Minibinder variants against a peptidase C-terminal domain protein

The target was a Verrucomicrobiota protein containing an archaeal/bacterial peptidase C-terminal domain. Its site comprised a set of beta strands and the neighbouring loops.

Target sequence, possibly one domain of the protein: MKLRFLCAFSVALTLAGVRAQEADNEVEARRVALELAGAFSNDGFKIRDGHWAGEVKNDSPAVIAVNLYAGNQYWFSVGSNEKDAKFSVTLNDETGQPVPADDYHGEATAAAGFSPTTSGQYFVSISPSDPAAGTFCLVYSYK

Starting 65-residue minibinder: SNASSSEEEARIRRLFREFLELLAQFLKQNPEGVESGPDVVNISAKELPELIRMLRRLVAEKAAQ

Here is the predicted structure of the unmutated complex.
């Protein structure tokens, strides 16, 4: 109950005012993210079903909690509907400490590669590199 | 002025790290919430101090049991 109250409070702040233009932006962001993830599939990565989408602003990073398994390799791929968008994709462990990851940066795309040695909860953070608001989509793949 | 901006950025980074640590502790105390919680949370720098205070209280209340 308390977690749902905290999360519902934050989600309500981020979802207010959803409109059809935002839906079109999300579809484009997803297409871009899946195109990047498709490049990793050439290296044997499988795309996990599902995605995350939302908005990022220069002072409001998006945070996603994920459960990862030791022994897997992961790529977290982010795309945006804004052609000039630039993002940082970073990971933290359950103590809030950053973990080292391989970086990829492109136009309207970014990705982080991580191979955990400990199974458990991690946080994926998506921050704009420039002062910009944009719609993002996150997918991840594993092998 | 430049030093003030750099110090503010460092402060926000420390607050964000503390927020993540507290959130992880809270989720461990409330595992049902992980399965039913929201997928994405946007955290503005202005909201971080209040969220940290709230999480500290929630985590501390459970630990005092």
């Amino acid at each position: 109950m308390k977690l749902r109250f905290l999360c519902a409070f934050s989600v309500a702040l981020t979802l207010a005012g959803v409109r059809a233009q935002e839906a079109d932006n999300e579809v484009e962001a997803r297409r871009v993210a899946l195109e990047l993830a498709g490049a990793f599939s050439n290296d044997g990565f499988k795309i996990r079903d599902g995605h995350w989408a939302g908005e990022v602003k220069n002072d409001s990073p998006a945070v996603i909690a994920v459960n990862l398994y030791a022994g897997n390799q992961y790529w977290f791929s982010v795309g945006s509907n804004e052609k000039d968008a630039k993002f940082s994709v970073t990971l933290n462990d359950e103590t809030g400490q950053p973990v080292p990851a391989d970086d990829y940066h492109g136009e309207a795309t970014a990705a982080a590669g991580f191979s955990p040695t400990t199974s458990g909860q991690y946080f994926v953070s998506i921050s704009p590199s420039d002062p910009a608001a944009g719609t993002f989509c996150l997918v991840y793949s594993y092998k | 002025s430049n030093a003030s901006s750099s110090e503010e950025e460092a402060r926000i980074r420390r607050l964000f790290r503390e927020f993540l640590e507290l959130l992880a502790q809270f989720l461990k105390q409330n595992p049902e919430g992980v399965e039913s919680g929201p997928d994405v949370v946007n955290i503005s720098a202005k909201e971080l101090p209040e969220l940290i205070r709230m999480l500290r209280r929630l985590v501390a209340e459970k630990a005092a049991q």

The binder's first helix lay across target Phe123 and the loop from Glu94 to Gly96, while its short strand paired with the target backbone at Val63. All structures and outcomes here were computed, not measured in an experiment. Each trial made substitutions in the best binder so far, called the parent sequence, and was compared with it.

Trial 1. Asn42 to Gln, in the binder's strand, scored below the parent sequence. Asn42 had touched target Thr14 and Ala62 and hydrogen-bonded to the backbone of Glu55 and Ser60. The variant could not be placed reliably, perhaps because the longer amide no longer fitted those bonds.

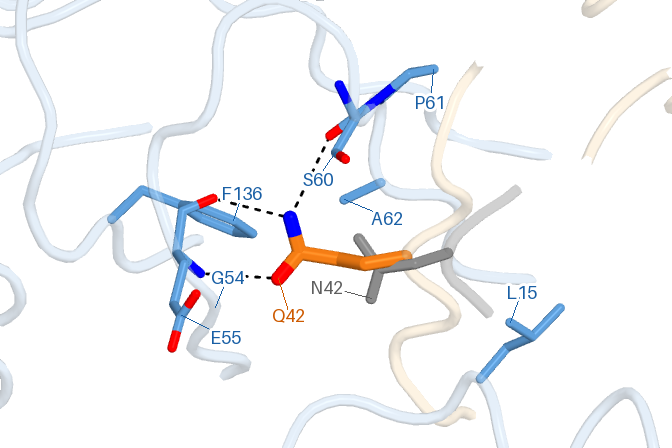
Asn42 to Gln near target Glu55, Ser60 and Ala62, with the old side chain gray, the new one orange and target residues blue. Dashes in these pictures mark polar contacts in a single prediction; the text goes by what most predictions agree on, which may be fewer bonds.

Trial 2. Lys28 to Ala, in the first helix, was predicted to bind more weakly. It removed a salt bridge to target Glu94 and left the binding mode uncertain, suggesting that the charge pair helped anchor the helix.

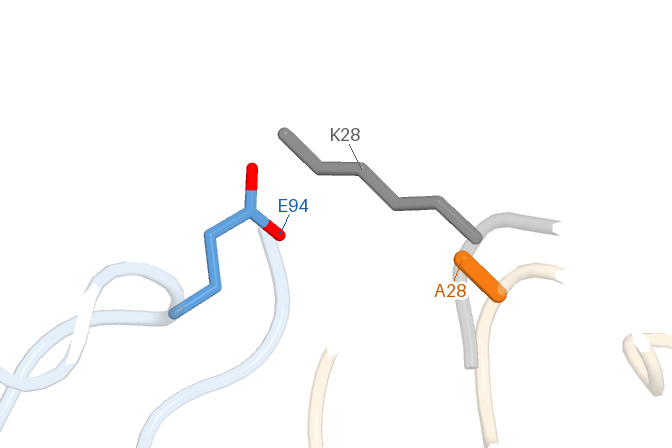
Lys28 to Ala beside target Glu94.

Trial 3. Ser36 to Phe, in a loop, was inferior by the score. The serine had no consistent target contact, so lost interactions did not explain why the variant lacked a dependable modelled complex.

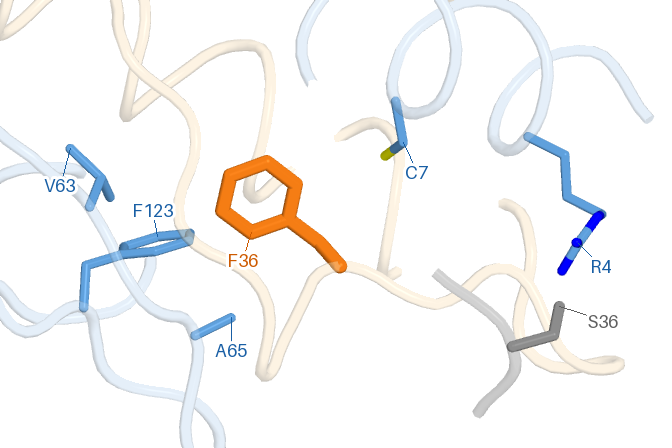
Ser36 to Phe, overlaid on the parent's pose, with target Val63, Ala65 and Phe123.

Trial 4. With Asp39 to Phe, just before the strand, the modelled interface improved. Aspartate had grazed target Val63 and Ile64; phenylalanine brushed these and Ala65. Elsewhere, binder Leu20 gained contact with target Gly96, and binder Phe16 lost target Ser125. A nonpolar ring probably suited this hydrophobic stretch better than a charge did. Phe39 was carried forward.

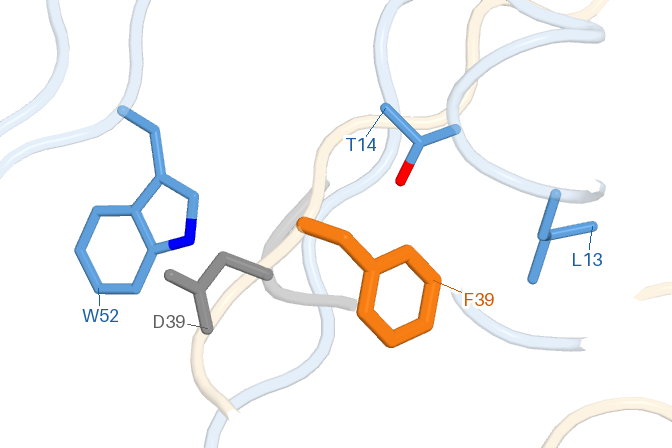
Asp39 to Phe with target Leu13, Thr14 and Trp52.

Trial 5. Leu27 to Lys, in the first helix, scored far below the parent sequence. Leucine had rested against target Gln121, whereas the variant had no reliable placement. Partly burying a charge may have been too costly.

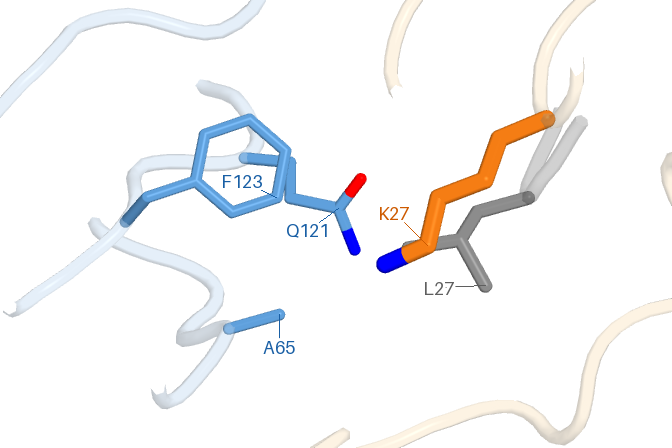
Leu27 to Lys near target Ala65, Gln121 and Phe123.

Trial 6. Val41 to Trp in the strand, Ile43 to Phe just after it and Lys62 to Leu in the second helix were together expected to reduce affinity. Trp41 kept the backbone hydrogen bond to target Val63 and added packing there. Phe43 still touched Val63 but lost the backbone bond to target Pro61, and the binder shifted. Position 62 stayed out of contact. The lost bond may have mattered, but no substitution was isolated.

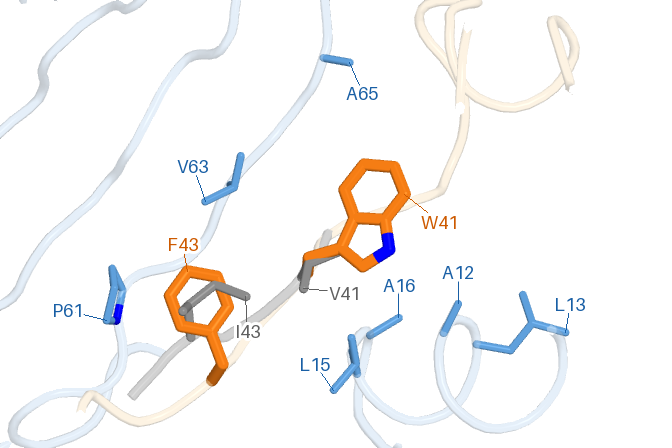
Val41 to Trp and Ile43 to Phe near target Pro61 and Val63.

Trial 7. With Leu20 to Asn, in the first helix, the modelled interface deteriorated sharply. Leucine had nestled against target Asn92, Gly96 and Phe123. A polar amide probably could not replace that packing, and no convincing bound arrangement remained.

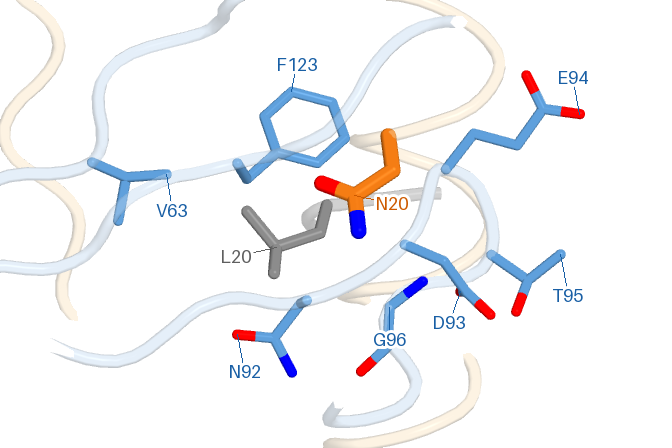
Leu20 to Asn among target Asn92, Gly96 and Phe123.

Trial 8. Val41 to Phe, in the strand, was predicted to bind more tightly. The backbone bond to target Val63 persisted, and the ring now leaned on that residue, while binder Val40 gained contact with target Ala62. The added nonpolar contact plausibly helped. Phe41 joined Phe39 in the parent sequence.

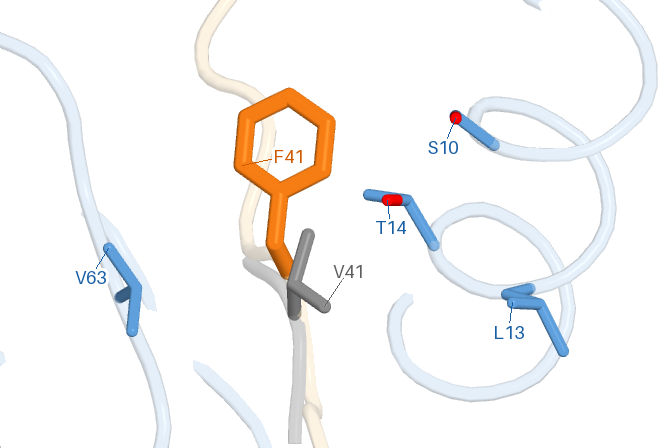
Val41 to Phe with target Leu13, Thr14 and Val63.

Trial 9. Leu51 to Gly, in the second helix, scored about level with the parent sequence. Neither residue engaged the target consistently, which may explain the tolerance. The binder shifted, its Val40 trading target Ala62 for Ile64 and its Asn42 picking up Ala62. Leu51 was retained.

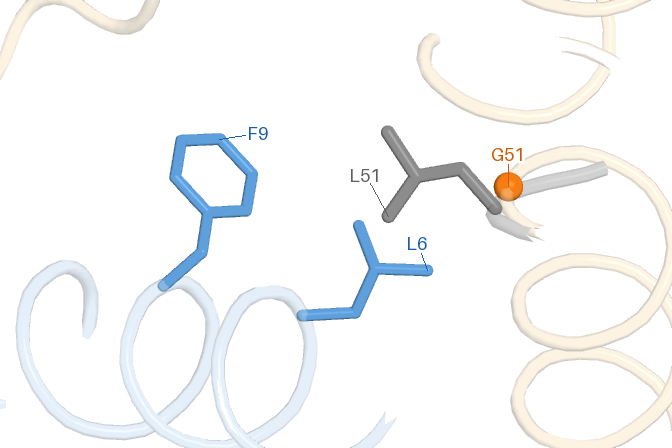
Leu51 to Gly with target Leu6 and Phe9.

Trial 10. Asn42 to His, in the strand, was expected to reduce affinity greatly. Histidine kept the hydrogen bond to the target's Glu55 backbone and touched Ala62. Nearby contacts rearranged: binder Val40 exchanged target Ala62 and Phe136 for Ile64, binder Ile43 replaced Phe41 against target Val63, and binder Phe39 gained a backbone bond to target Ala65. These mixed changes did not clearly explain the drop, though both glutamine and histidine suggested little room for a larger residue.

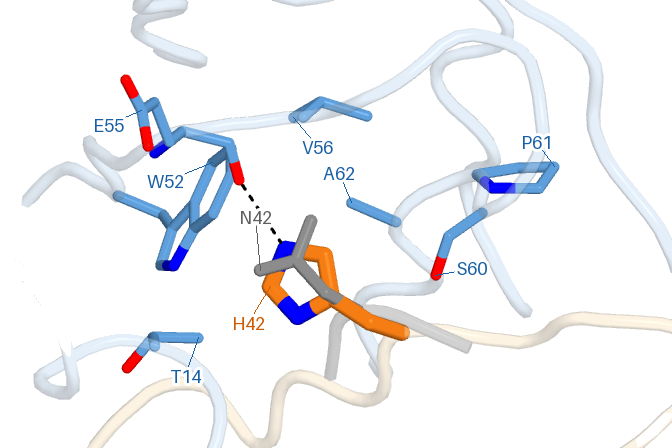
Asn42 to His near target Glu55, Ser60 and Ala62.

Trial 11. Lys62 to Tyr, in the second helix, was inferior by the score. Tyrosine reached target Phe5, whereas lysine had no regular partner, so the contacts did not account for the decline.

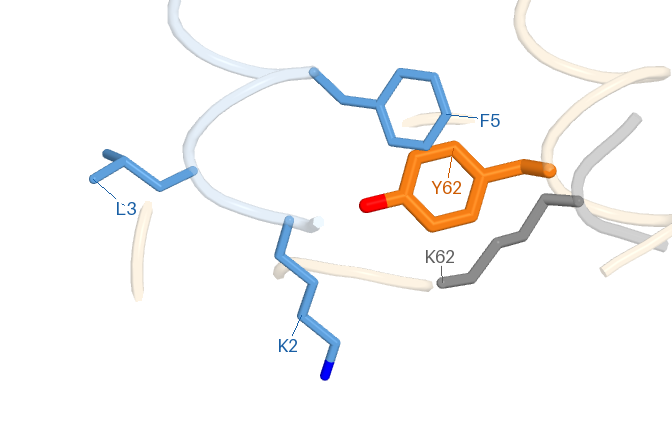
Lys62 to Tyr with target Lys2, Leu3 and Phe5.

Trial 12. Leu58 to Phe, also in the second helix, left predicted affinity essentially unchanged. Its contact moved from target Lys2 to Phe5, apparently an even exchange, and the parent sequence kept leucine.

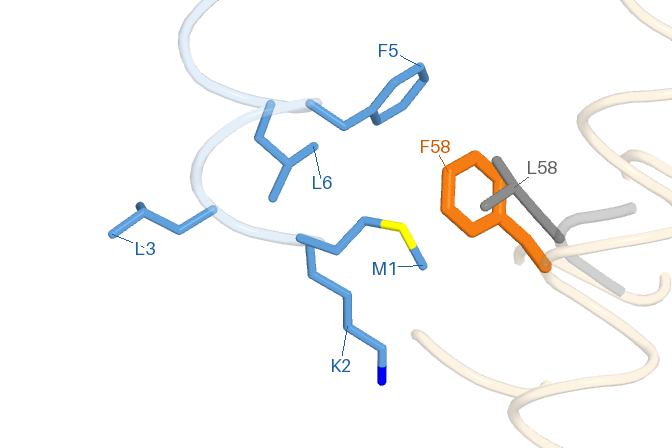
Leu58 to Phe near target Lys2 and Phe5.

Trial 13. Leu20 to Ile in the first helix, with Asn30 to Ile and Ile43 to Phe in loops, scored below the parent sequence. Ile20 kept target Gly96 and Phe123 but lost Asn92, and position 30 remained uninvolved. Phe43 lay against target Pro61 and Val63, its backbone bonding to Ser60 instead of Pro61. The binder shifted, gaining a backbone bond to target Ala65 but losing packing through its Val40 and Phe41. The cost could not be assigned to one substitution.

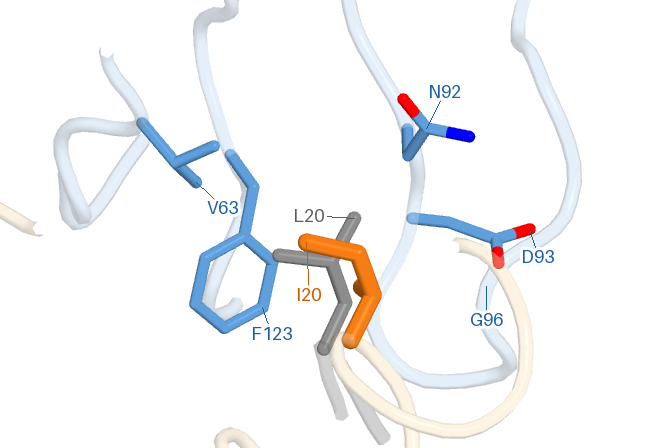
Leu20 to Ile among target Asn92, Gly96 and Phe123.

Trial 14. Arg17 to Trp in the first helix, with Phe41 to Ser and Asn42 to His in the strand, was predicted to bind far more weakly. The old residues had contacted target Gly96 and Gln97, Val63, and Glu55, respectively; the variant's placement was unreliable. His42 had been damaging alone and may have sufficed here.

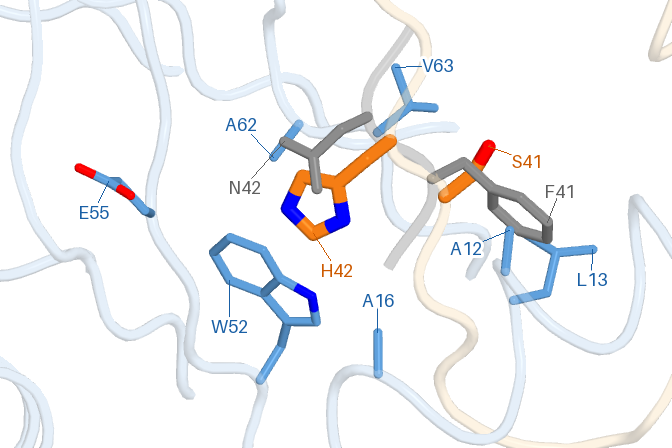
Asn42 to His and Phe41 to Ser near target Glu55, Ala62 and Val63.

Trial 15. With Asn30 to Lys, in the loop after the first helix, the modelled interface deteriorated. Neither residue held a target contact. Binder Val40 lost touch with target Ala62, but the cause of the decline remained unclear.

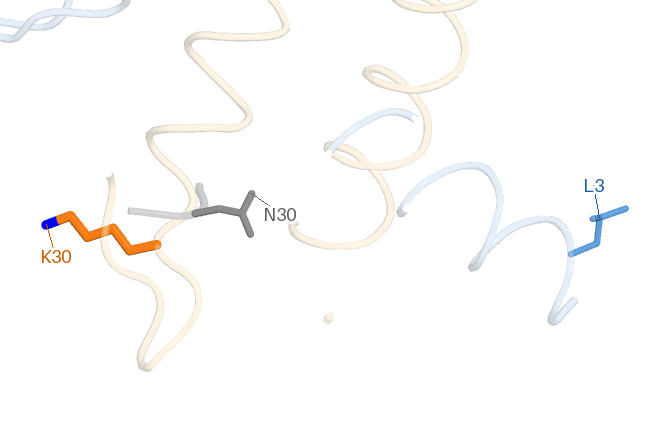
Asn30 to Lys with target Leu3.

Trial 16. Glu21 to Arg in the first helix, Gly33 to Leu in the following loop and Phe41 to Val in the strand were together far superior by the score. Arg21 touched target Thr95 as glutamate had, and position 33 stayed off the target. Val41 gave up packing against target Val63 but kept the backbone bond. As the binder shifted, its Phe39 gained a backbone bond to target Ala65, and its Val40 exchanged target Ala62 and Phe136 for Ile64. Arginine may have suited the acidic target Glu94 nearby, and leucine may have restrained the loop, but neither was tested alone. All three substitutions were kept.

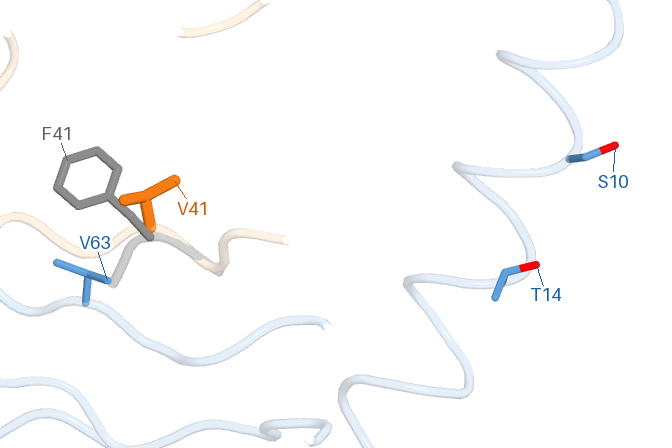
Phe41 to Val with target Ser10, Thr14 and Val63.

The trial 16 design was the best overall, scoring far above the start with a confidently predicted interface. Its net substitutions were Glu21 to Arg, Gly33 to Leu and Asp39 to Phe.

Final sequence: SNASSSEEEARIRRLFREFLRLLAQFLKQNPELVESGPFVVNISAKELPELIRMLRRLVAEKAAQ

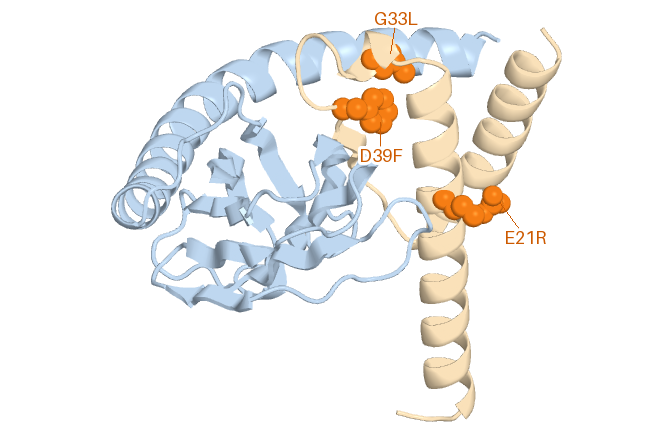
The final complex, with the target pale blue, the binder pale orange and side chains that differ from the start as orange spheres.

The predictions favored a binder that gripped this target with both a helix and a strand. On the helix, they favored nonpolar Leu20, Leu23, Ala24 and Leu27 over the surface around target Phe123 and Gln121, with a positive Lys28 opposite target Glu94. Along the strand, binder positions 39, 41 and 43 bonded through their backbones to target Ala65, Val63 and Pro61, while binder Val40 covered target Trp52 and Ile64. Phenylalanine was preferred to aspartate at 39 and compact asparagine was best at 42, whereas 41 accommodated valine or phenylalanine. Arg21 and Leu33 were supported only together with Val41.

The predictions argued against polar or charged replacements at binder positions 20 and 27, loss of the charge at 28, larger residues at 42, phenylalanine at 36 and lysine at 30. Phe43 was suspect, though tested only in combinations, and substitutions in the second helix brought no predicted gain.